# Fitting a nanobody to a Synechococcus DUF6439 protein

The target is a DUF6439 family protein from an unclassified Synechococcus, and the sequence used here may be just one domain of it.

Target sequence: MSTLQQWPEASRASAESLHRLLTIDNRNWHAQKSQPQRRGAEQLAAALVQLLDPSNPPNAPLSTQQRQDAIALLESALGWLRGELKDPGCPSHGH

The binder is a nanobody, a single antibody domain with three binding loops, CDR1 to CDR3.

Starting design: QVQLQESGGGLVQAGGSLRLSCAASGSISSIYITGWYRQAPGKEREFVAGINSYGNTYYADSVKGRFTISRDNAKNTVYLQMNSLKPEDTAVYYCAVILYLFYGGGFSDPSVRGYWGQGTQVTVSS

Folding the sequences together gives this model.
Amino acid sequence: MSTLQQWPEASRASAESLHRLLTIDNRNWHAQKSQPQRRGAEQLAAALVQLLDPSNPPNAPLSTQQRQDAIALLESALGWLRGELKDPGCPSHGH
Amino acid sequence: QVQLQESGGGLVQAGGSLRLSCAASGSISSIYITGWYRQAPGKEREFVAGINSYGNTYYADSVKGRFTISRDNAKNTVYLQMNSLKPEDTAVYYCAVILYLFYGGGFSDPSVRGYWGQGTQVTVSS
Repeated sequence: MSTLQQWPEASRASAESLHRLLTIDNRNWHAQKSQPQRRGAEQLAAALVQLLDPSNPPNAPLSTQQRQDAIALLESALGWLRGELKDPGCPSHGH
Repeated sequence: QVQLQESGGGLVQAGGSLRLSCAASGSISSIYITGWYRQAPGKEREFVAGINSYGNTYYADSVKGRFTISRDNAKNTVYLQMNSLKPEDTAVYYCAVILYLFYGGGFSDPSVRGYWGQGTQVTVSS
């Protein structure tokens, strides 16, 4: 395959850098878990990392597993952005 | 598809240590967390520890300070160093490669998307 059958150079690395910045870490777990827009953005970045994988050139279909994972991430991100998902530890609202 | 092979379980006295290993076949995308779950008889499977491709580590409160998760990228292997073991740590320990959704939610289903090992028994005698 020629380089024309590849994602633009550094596109995967850029998505990974963004994903890493948005990932909930151990030090900030409680504060970060209560930020639905950040969770949505994190999952969108994770979906990009999956799509831009070098094993998925832009002119070839995703594997079944890669497609299912990308769809699951996108569906979850939509749930956060639409306000359909909540952290169960939000004390101000109960259940 | 990723295959996971666990090792290092066994019988140990309380206060002792064990190191579990999880060797993965194939490449693991940076969107996954690799880690450990455990299940004691009659109980639900629970998260123990995880590590992502960026080096962030996550621990259940019950093991924090006693267990350390680490990765050897050259061997595609994740380790769980278990120190100061207690009888309540007795369980089957499962290596898992899990999709990102799970660790961030607090509402995550224990049956998250991922790949699971066969499990290794850890028994801590008093």

The site spans several target helices and nearby loops. At the start, the binder's CDR1 meets target E16, A46, V49, Q50 and D69, CDR2 lies against E16 to I24, and CDR3 reaches W29, E42 and Q65 to L73.

All structures and changes in binding here are computed predictions, and none has been measured. Numbering runs sequentially along each chain, without an antibody scheme. Swaps are always in the binder, and each candidate is built on and compared with the best design so far.

## Around the target's helices

What happens with S30L/Y54N/L101F? The candidate is predicted to bind much more weakly. Before the swaps, binder S30 hydrogen-bonds to target E16, Y54 grips H19, R20 and the E16 backbone, and L101 rests on A72 and L73. No reliable pose emerges afterwards, so the damage cannot be traced to one swap.

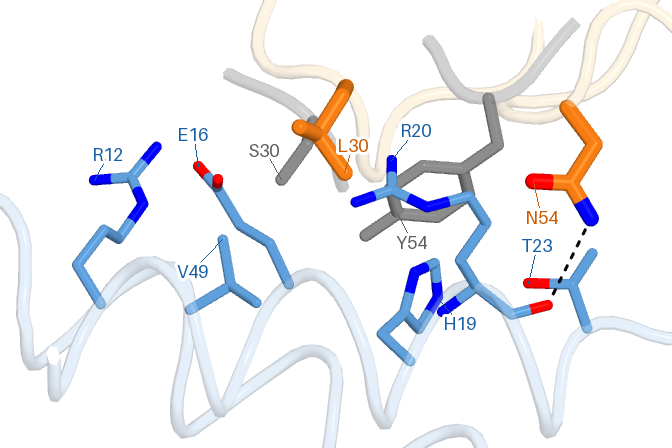
Y54N and S30L near target E16, H19 and R20, with old side chains gray, new ones orange and target residues blue. These views use one predicted model apiece and draw its polar contacts as dashes; the text follows the consensus of the predictions, so the two can differ.

How does I31T/V112N fare? It scores about level with the start. In CDR1, threonine keeps isoleucine's contacts with target A46, V49 and Q50, reaches H19 and adds a hydrogen bond to Q50, without a net gain. Binder position 112 has no lasting contact either way.

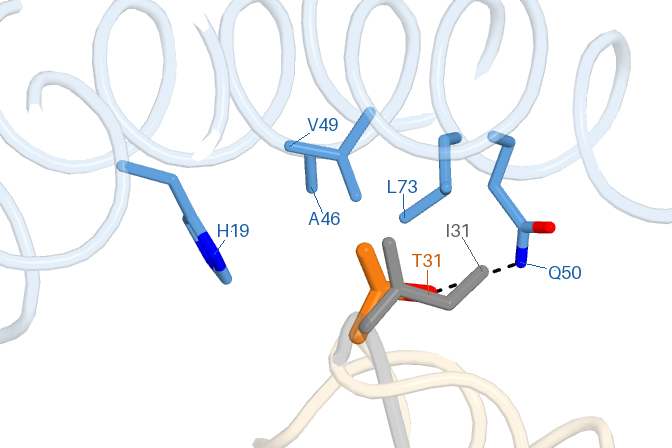
I31T beside target H19, A46, V49 and Q50.

And N52R/S53H/T57S, all in CDR2? Predicted binding hardly moves. Binder R52 forms a salt bridge with target E42 and leans on T23, the S57 backbone bonds to N26, and H53 finds no steady partner. Binder Y54 loses hold of target H19, which may cancel the gains.

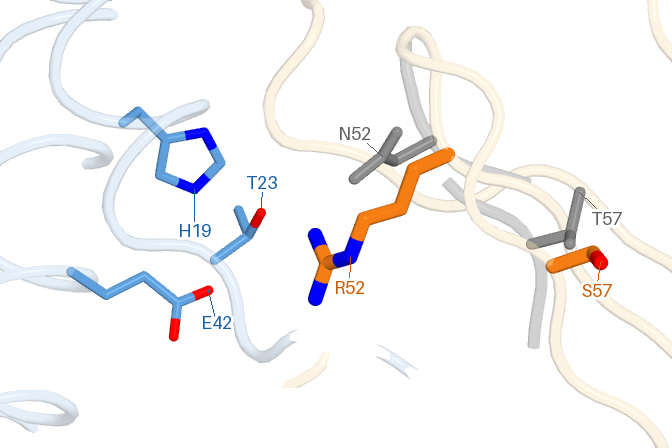
N52R and T57S with target H19, T23 and E42.

What does Y32R/L101N/G104D do? The predicted effect is neutral. Binder R32 turns a hydrogen bond with target D69 into a salt bridge, but N101 gives up leucine's packing on A72 and L73, and D104 puts a negative charge near D87. These may offset one another. The starting design stays.

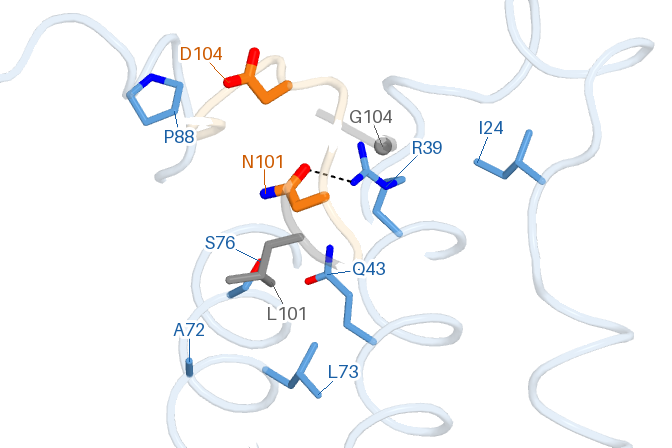
L101N and G104D amid target R39, Q43, A72, L73 and S76.

Where does S30E/G105E/R113Y land? Far below the start, with no dependable pose. Binder R113 can no longer form its salt bridge with target D69, and glutamates replace small residues near target E16 and D87. Charge repulsion is a plausible cause.

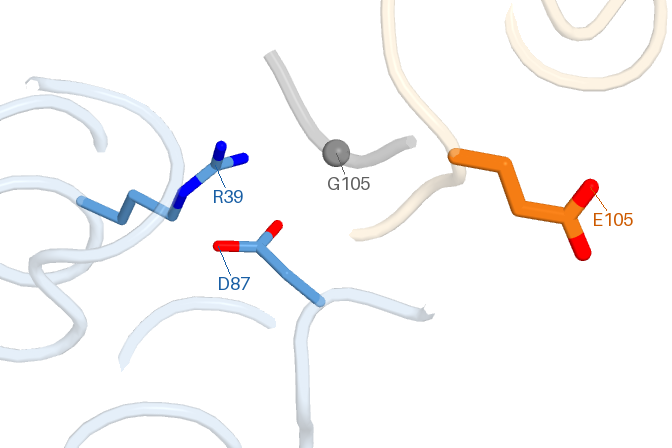
G105E, laid onto the earlier design's pose, near target R39 and D87.

## CDR3, the target's loops and the neighboring helices

How about I31T/Y103F? This pair is predicted to bind more tightly and becomes the best design so far. Binder T31 again touches target H19 and bonds to Q50. In CDR3, Y103 had bonded to target E42 and, through its backbone, W29. Lacking the hydroxyl, F103 instead nestles against W29, K33 and D87, its backbone bonding to D87.

The pose shifts, taking binder L101 off target A72 and L73 and bringing binder T57 and D61 into hydrogen bonds with target N26 and H30. The gain may come from this whole rearrangement.

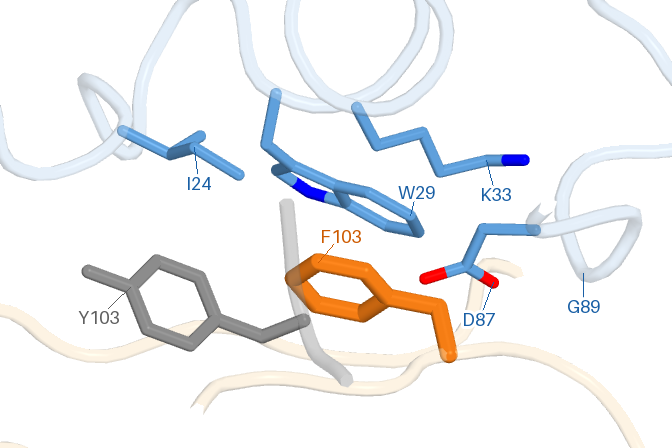
Y103F by target W29, K33 and D87, with the old binder laid onto the new pose.

What follows from S30E/Y54N/F102S? The predicted effect is strongly negative. Binder E30 sets its charge against target E16, where serine had made a hydrogen bond. N54 keeps only the R20 contact of tyrosine's network, and S102 loses phenylalanine's packing on target D87. Two binder backbone bonds to D87 vanish too.

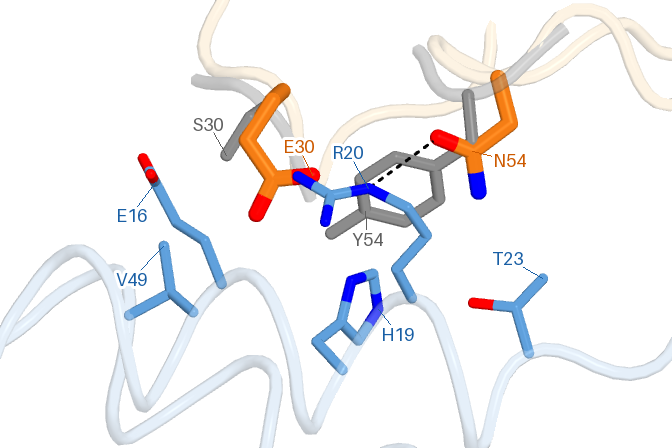
Y54N and S30E facing target E16, H19 and R20.

What about L101K/D109T in CDR3? It scores far below the best design so far. Binder L101 had lain against target I24, its backbone bonded to R39. Lysine moves over to Q43, A72 and S76 as the pose shifts, and binder Y100 loses Q43 and S76. Position 109 merely loses a glancing contact with target K86, so the lysine is the likelier cause.

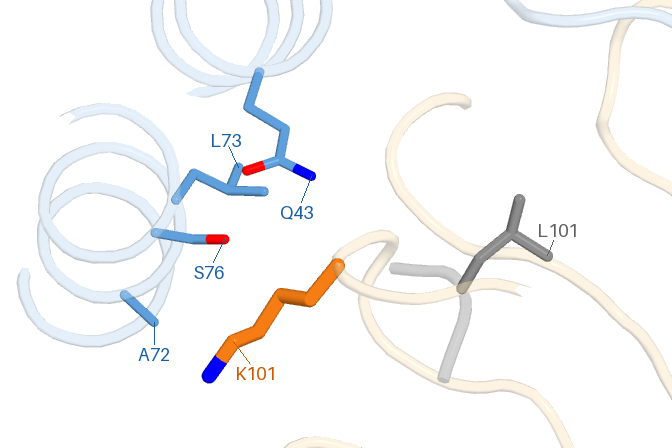
L101K near target Q43, A72 and S76, with the old binder laid onto the new pose.

How do the larger rings of S30Y/Y54W do? Predicted binding is much weaker. Binder Y30 covers target E16, H19 and V49 and bonds to H19, while W54 covers H19, R20 and T23. Yet both original hydrogen bonds to E16 disappear, and in the shifted pose binder T31 leaves H19 and V49. Extra bulk seems a poor substitute for those interactions.

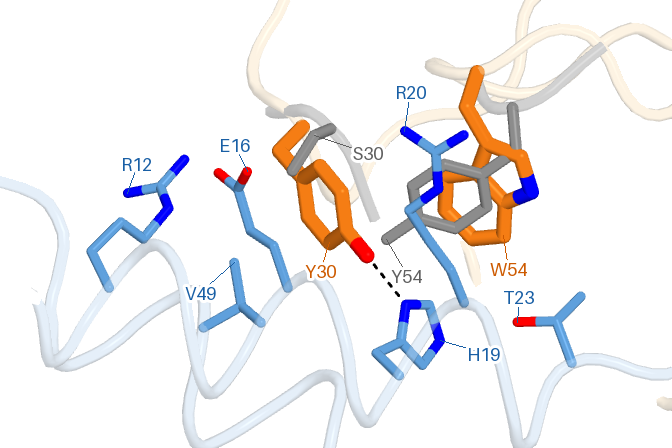
Y54W and S30Y around target E16, H19, R20 and V49.

What is the effect of S29L/Y115F? The candidate scores far lower and yields no trustworthy pose. Beforehand, binder S29 only grazes target Q50, and Y115 only brushes Q65 and D69. Both swaps remove a hydroxyl, but such faint contacts do not explain the drop.

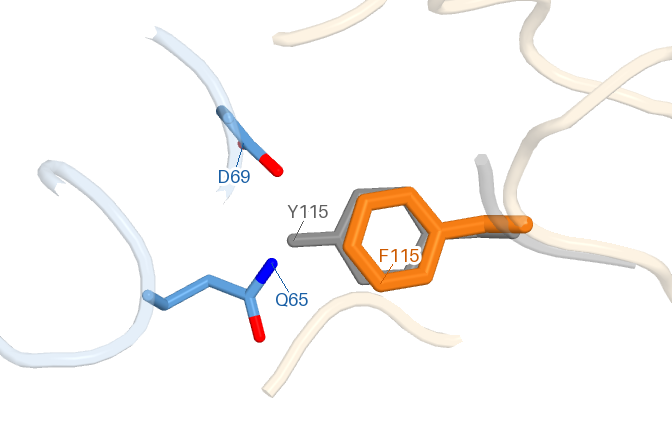
Y115F, laid onto the earlier design's pose, beside target Q65 and D69.

How does T57N/Y100A/R113F compare? It is predicted to bind more weakly. Binder N57 keeps the backbone bond to target N26, which needs no particular side chain. A100 still touches Q43 but loses tyrosine's packing and hydrogen bond at S76, and F113 drops arginine's contact with A72. Binder F102 and F103 also leave target D87, suggesting that CDR3 loosens as a unit.

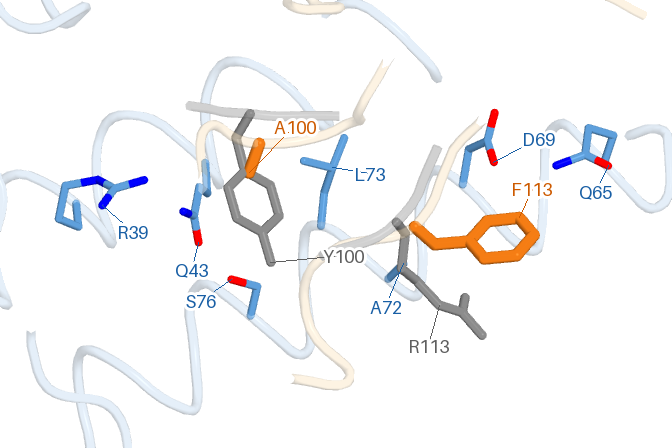
Y100A and R113F with target Q43, A72 and S76.

What comes of T31I/P110E? The predicted effect is negative. Restoring the binder's isoleucine keeps packing on target A46, V49 and Q50 but forfeits the H19 contact and the Q50 hydrogen bond. The pose shifts, and binder Y100 loses Q43 and S76. Position 110 has no steady contact either way, which points tentatively to threonine being preferred at 31.

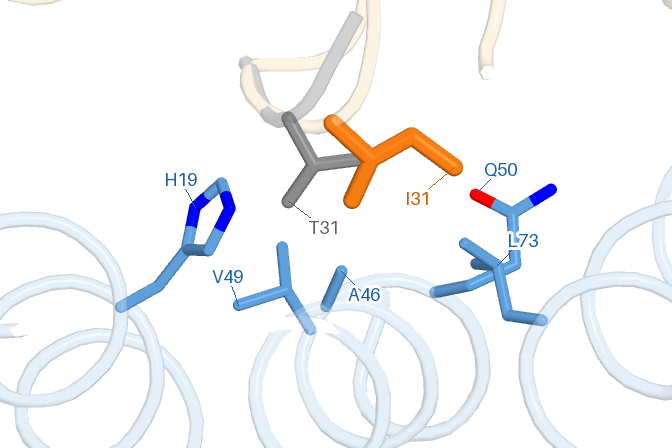
T31I among target H19, A46, V49 and Q50.

And Y100G/F103R? It scores below the best design so far. Binder G100 has no side chain to lay on target Q43 and S76, and R103 only skims R39 and D87 where phenylalanine sat against W29, K33 and D87. The pose moves, and a new salt bridge from binder R113 to target D69 apparently cannot replace the two rings.

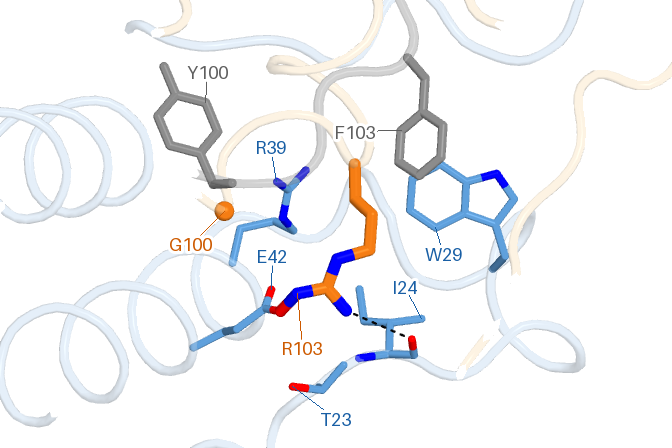
F103R and Y100G near target W29, R39 and E42, with the old binder laid onto the new pose.

## CDR2 and the flanks of CDR3

What does Y58R/R113L bring? A large fall in predicted binding. In CDR2, R58 keeps tyrosine's bond to the target I24 backbone and its W29 contact, trading packing on I24 and N26 for a hydrogen bond to N26. Binder L113 all but leaves target A72. The pose shifts and binder Y100 again loses Q43 and S76, which may matter more than the local changes.

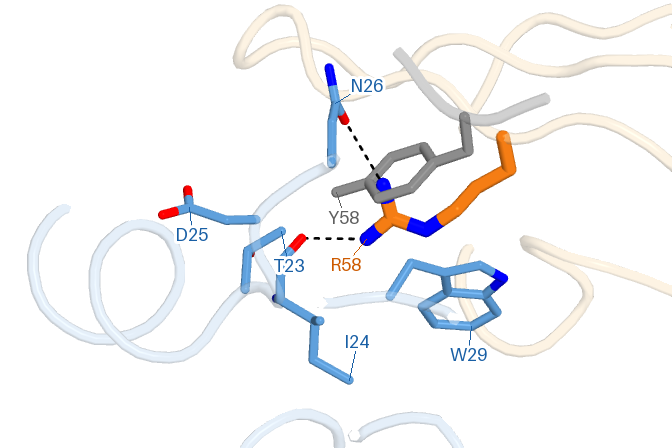
Y58R alongside target I24, N26 and W29.

How does S53G/S108D/P110E turn out? It scores higher and becomes the best design so far. None of these positions holds a steady target contact before or after. Elsewhere, binder Y115 gains packing on target Q65 and a hydrogen bond to D69, and Y32 replaces T31 in bonding to Q50, while Y58 loses some packing. Adding glycine and removing proline may let the loops settle differently, but no swap is isolated.

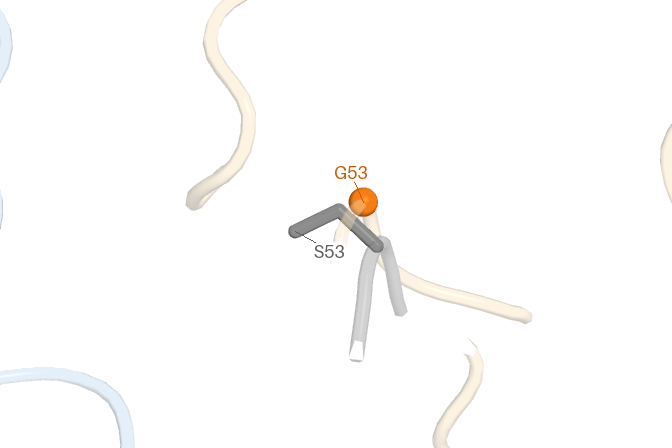
S53G, with no target residue close enough to be drawn.

## Along CDR3

What happens with L99R/L101F? The candidate is predicted to bind more weakly. Binder R99 keeps leucine's contacts with target D69 and L73, adding A72 and a salt bridge to D69. F101 retains the backbone bond to R39 but loses I24. That lost hydrophobic contact, or the cost of burying arginine, may outweigh the new charge pair.

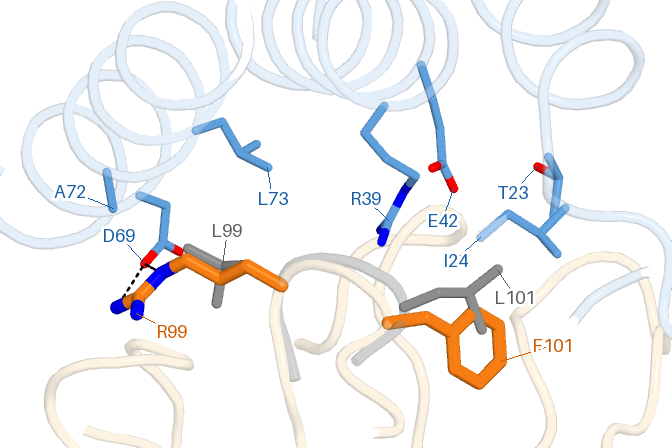
L99R and L101F with target I24, R39, D69 and L73.

What about returning to the original residues with F103Y/D108S? The score is essentially unchanged, and the swaps are not kept. Binder Y103 sits much like phenylalanine, against target W29 and K33 with its backbone bonded to D87, and position 108 still has no steady partner. Either ring seems acceptable in this pose, so the earlier gain cannot simply be credited to removing a hydroxyl.

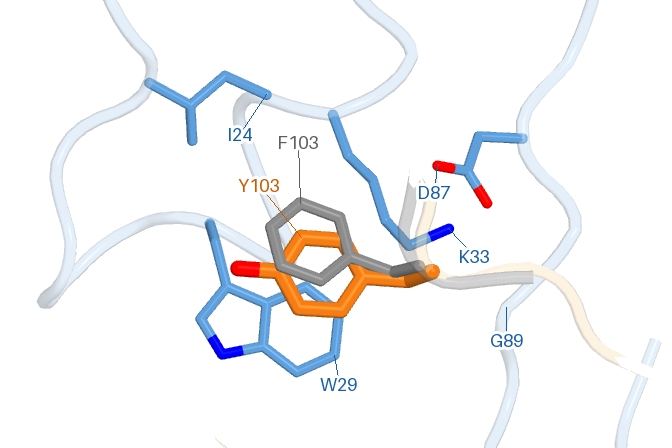
F103Y next to target W29, K33 and D87.

How does I98M/V112N fare? The predicted effect is positive, and both swaps are kept. Neither binder position makes steady contact, before or after. Binder Q1 gains a backbone bond to target Q65, and Y115 gains packing on D69 while losing a hydrogen bond to Q65. The benefit is probably indirect. V112N also appeared in a neutral candidate, so it may depend on its context.

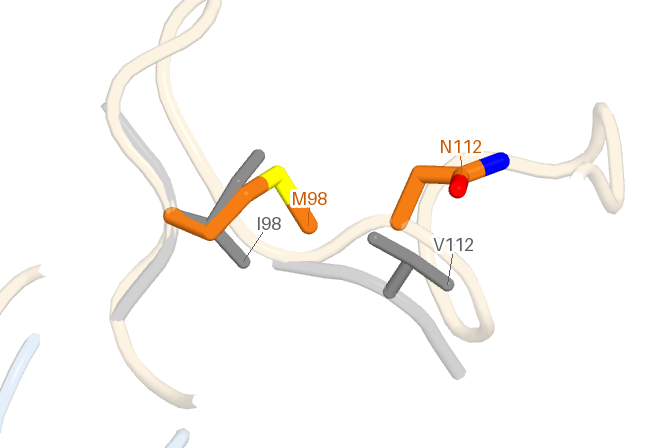
V112N and I98M, with no target residue close enough to be drawn.

## The whole interface

The best design overall carries I31T/S53G/I98M/Y103F/S108D/P110E/V112N. It is predicted to bind much more tightly than the start, and its modelled interface is confident.

Final design: QVQLQESGGGLVQAGGSLRLSCAASGSISSTYITGWYRQAPGKEREFVAGINGYGNTYYADSVKGRFTISRDNAKNTVYLQMNSLKPEDTAVYYCAVMLYLFFGGGFDDESNRGYWGQGTQVTVSS

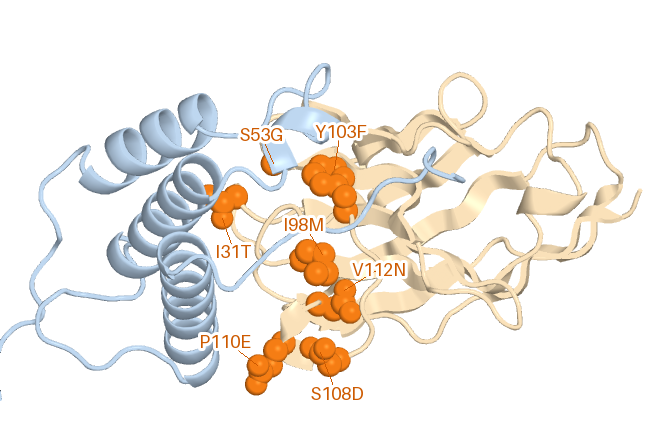
The final complex, with the target pale blue, the binder pale orange and side chains that differ from the start as orange spheres.

In CDR1 and CDR2, the predictions favor a small hydrogen-bonding serine at binder position 30 for target E16, threonine at 31 against H19, A46 and V49, and tyrosine at 54 to combine packing with bonds to E16 and H19. Binder Y32 links target Q50 and D69, while Y58 holds the loop at I24 and N26.

In CDR3, they favor hydrophobic and aromatic side chains: binder L99 and Y100 along the target helix bearing L73, L101 on I24, F102 on D87 and P88, phenylalanine or tyrosine at 103 against W29 and K33, and Y115 at Q65 and D69. Backbone bonds to target N26, W29, R39 and D87 complete the fit. Positions without direct contact are worth varying too, since five of the seven retained swaps lie there.

Because swaps came in groups, the warnings are inferences. The predictions argue against acidic or bulky residues at binder position 30, replacing Y54, shrinking Y100, and trading CDR3's hydrophobic contacts for positive charges. No candidate that adds a salt bridge scores above the design it came from.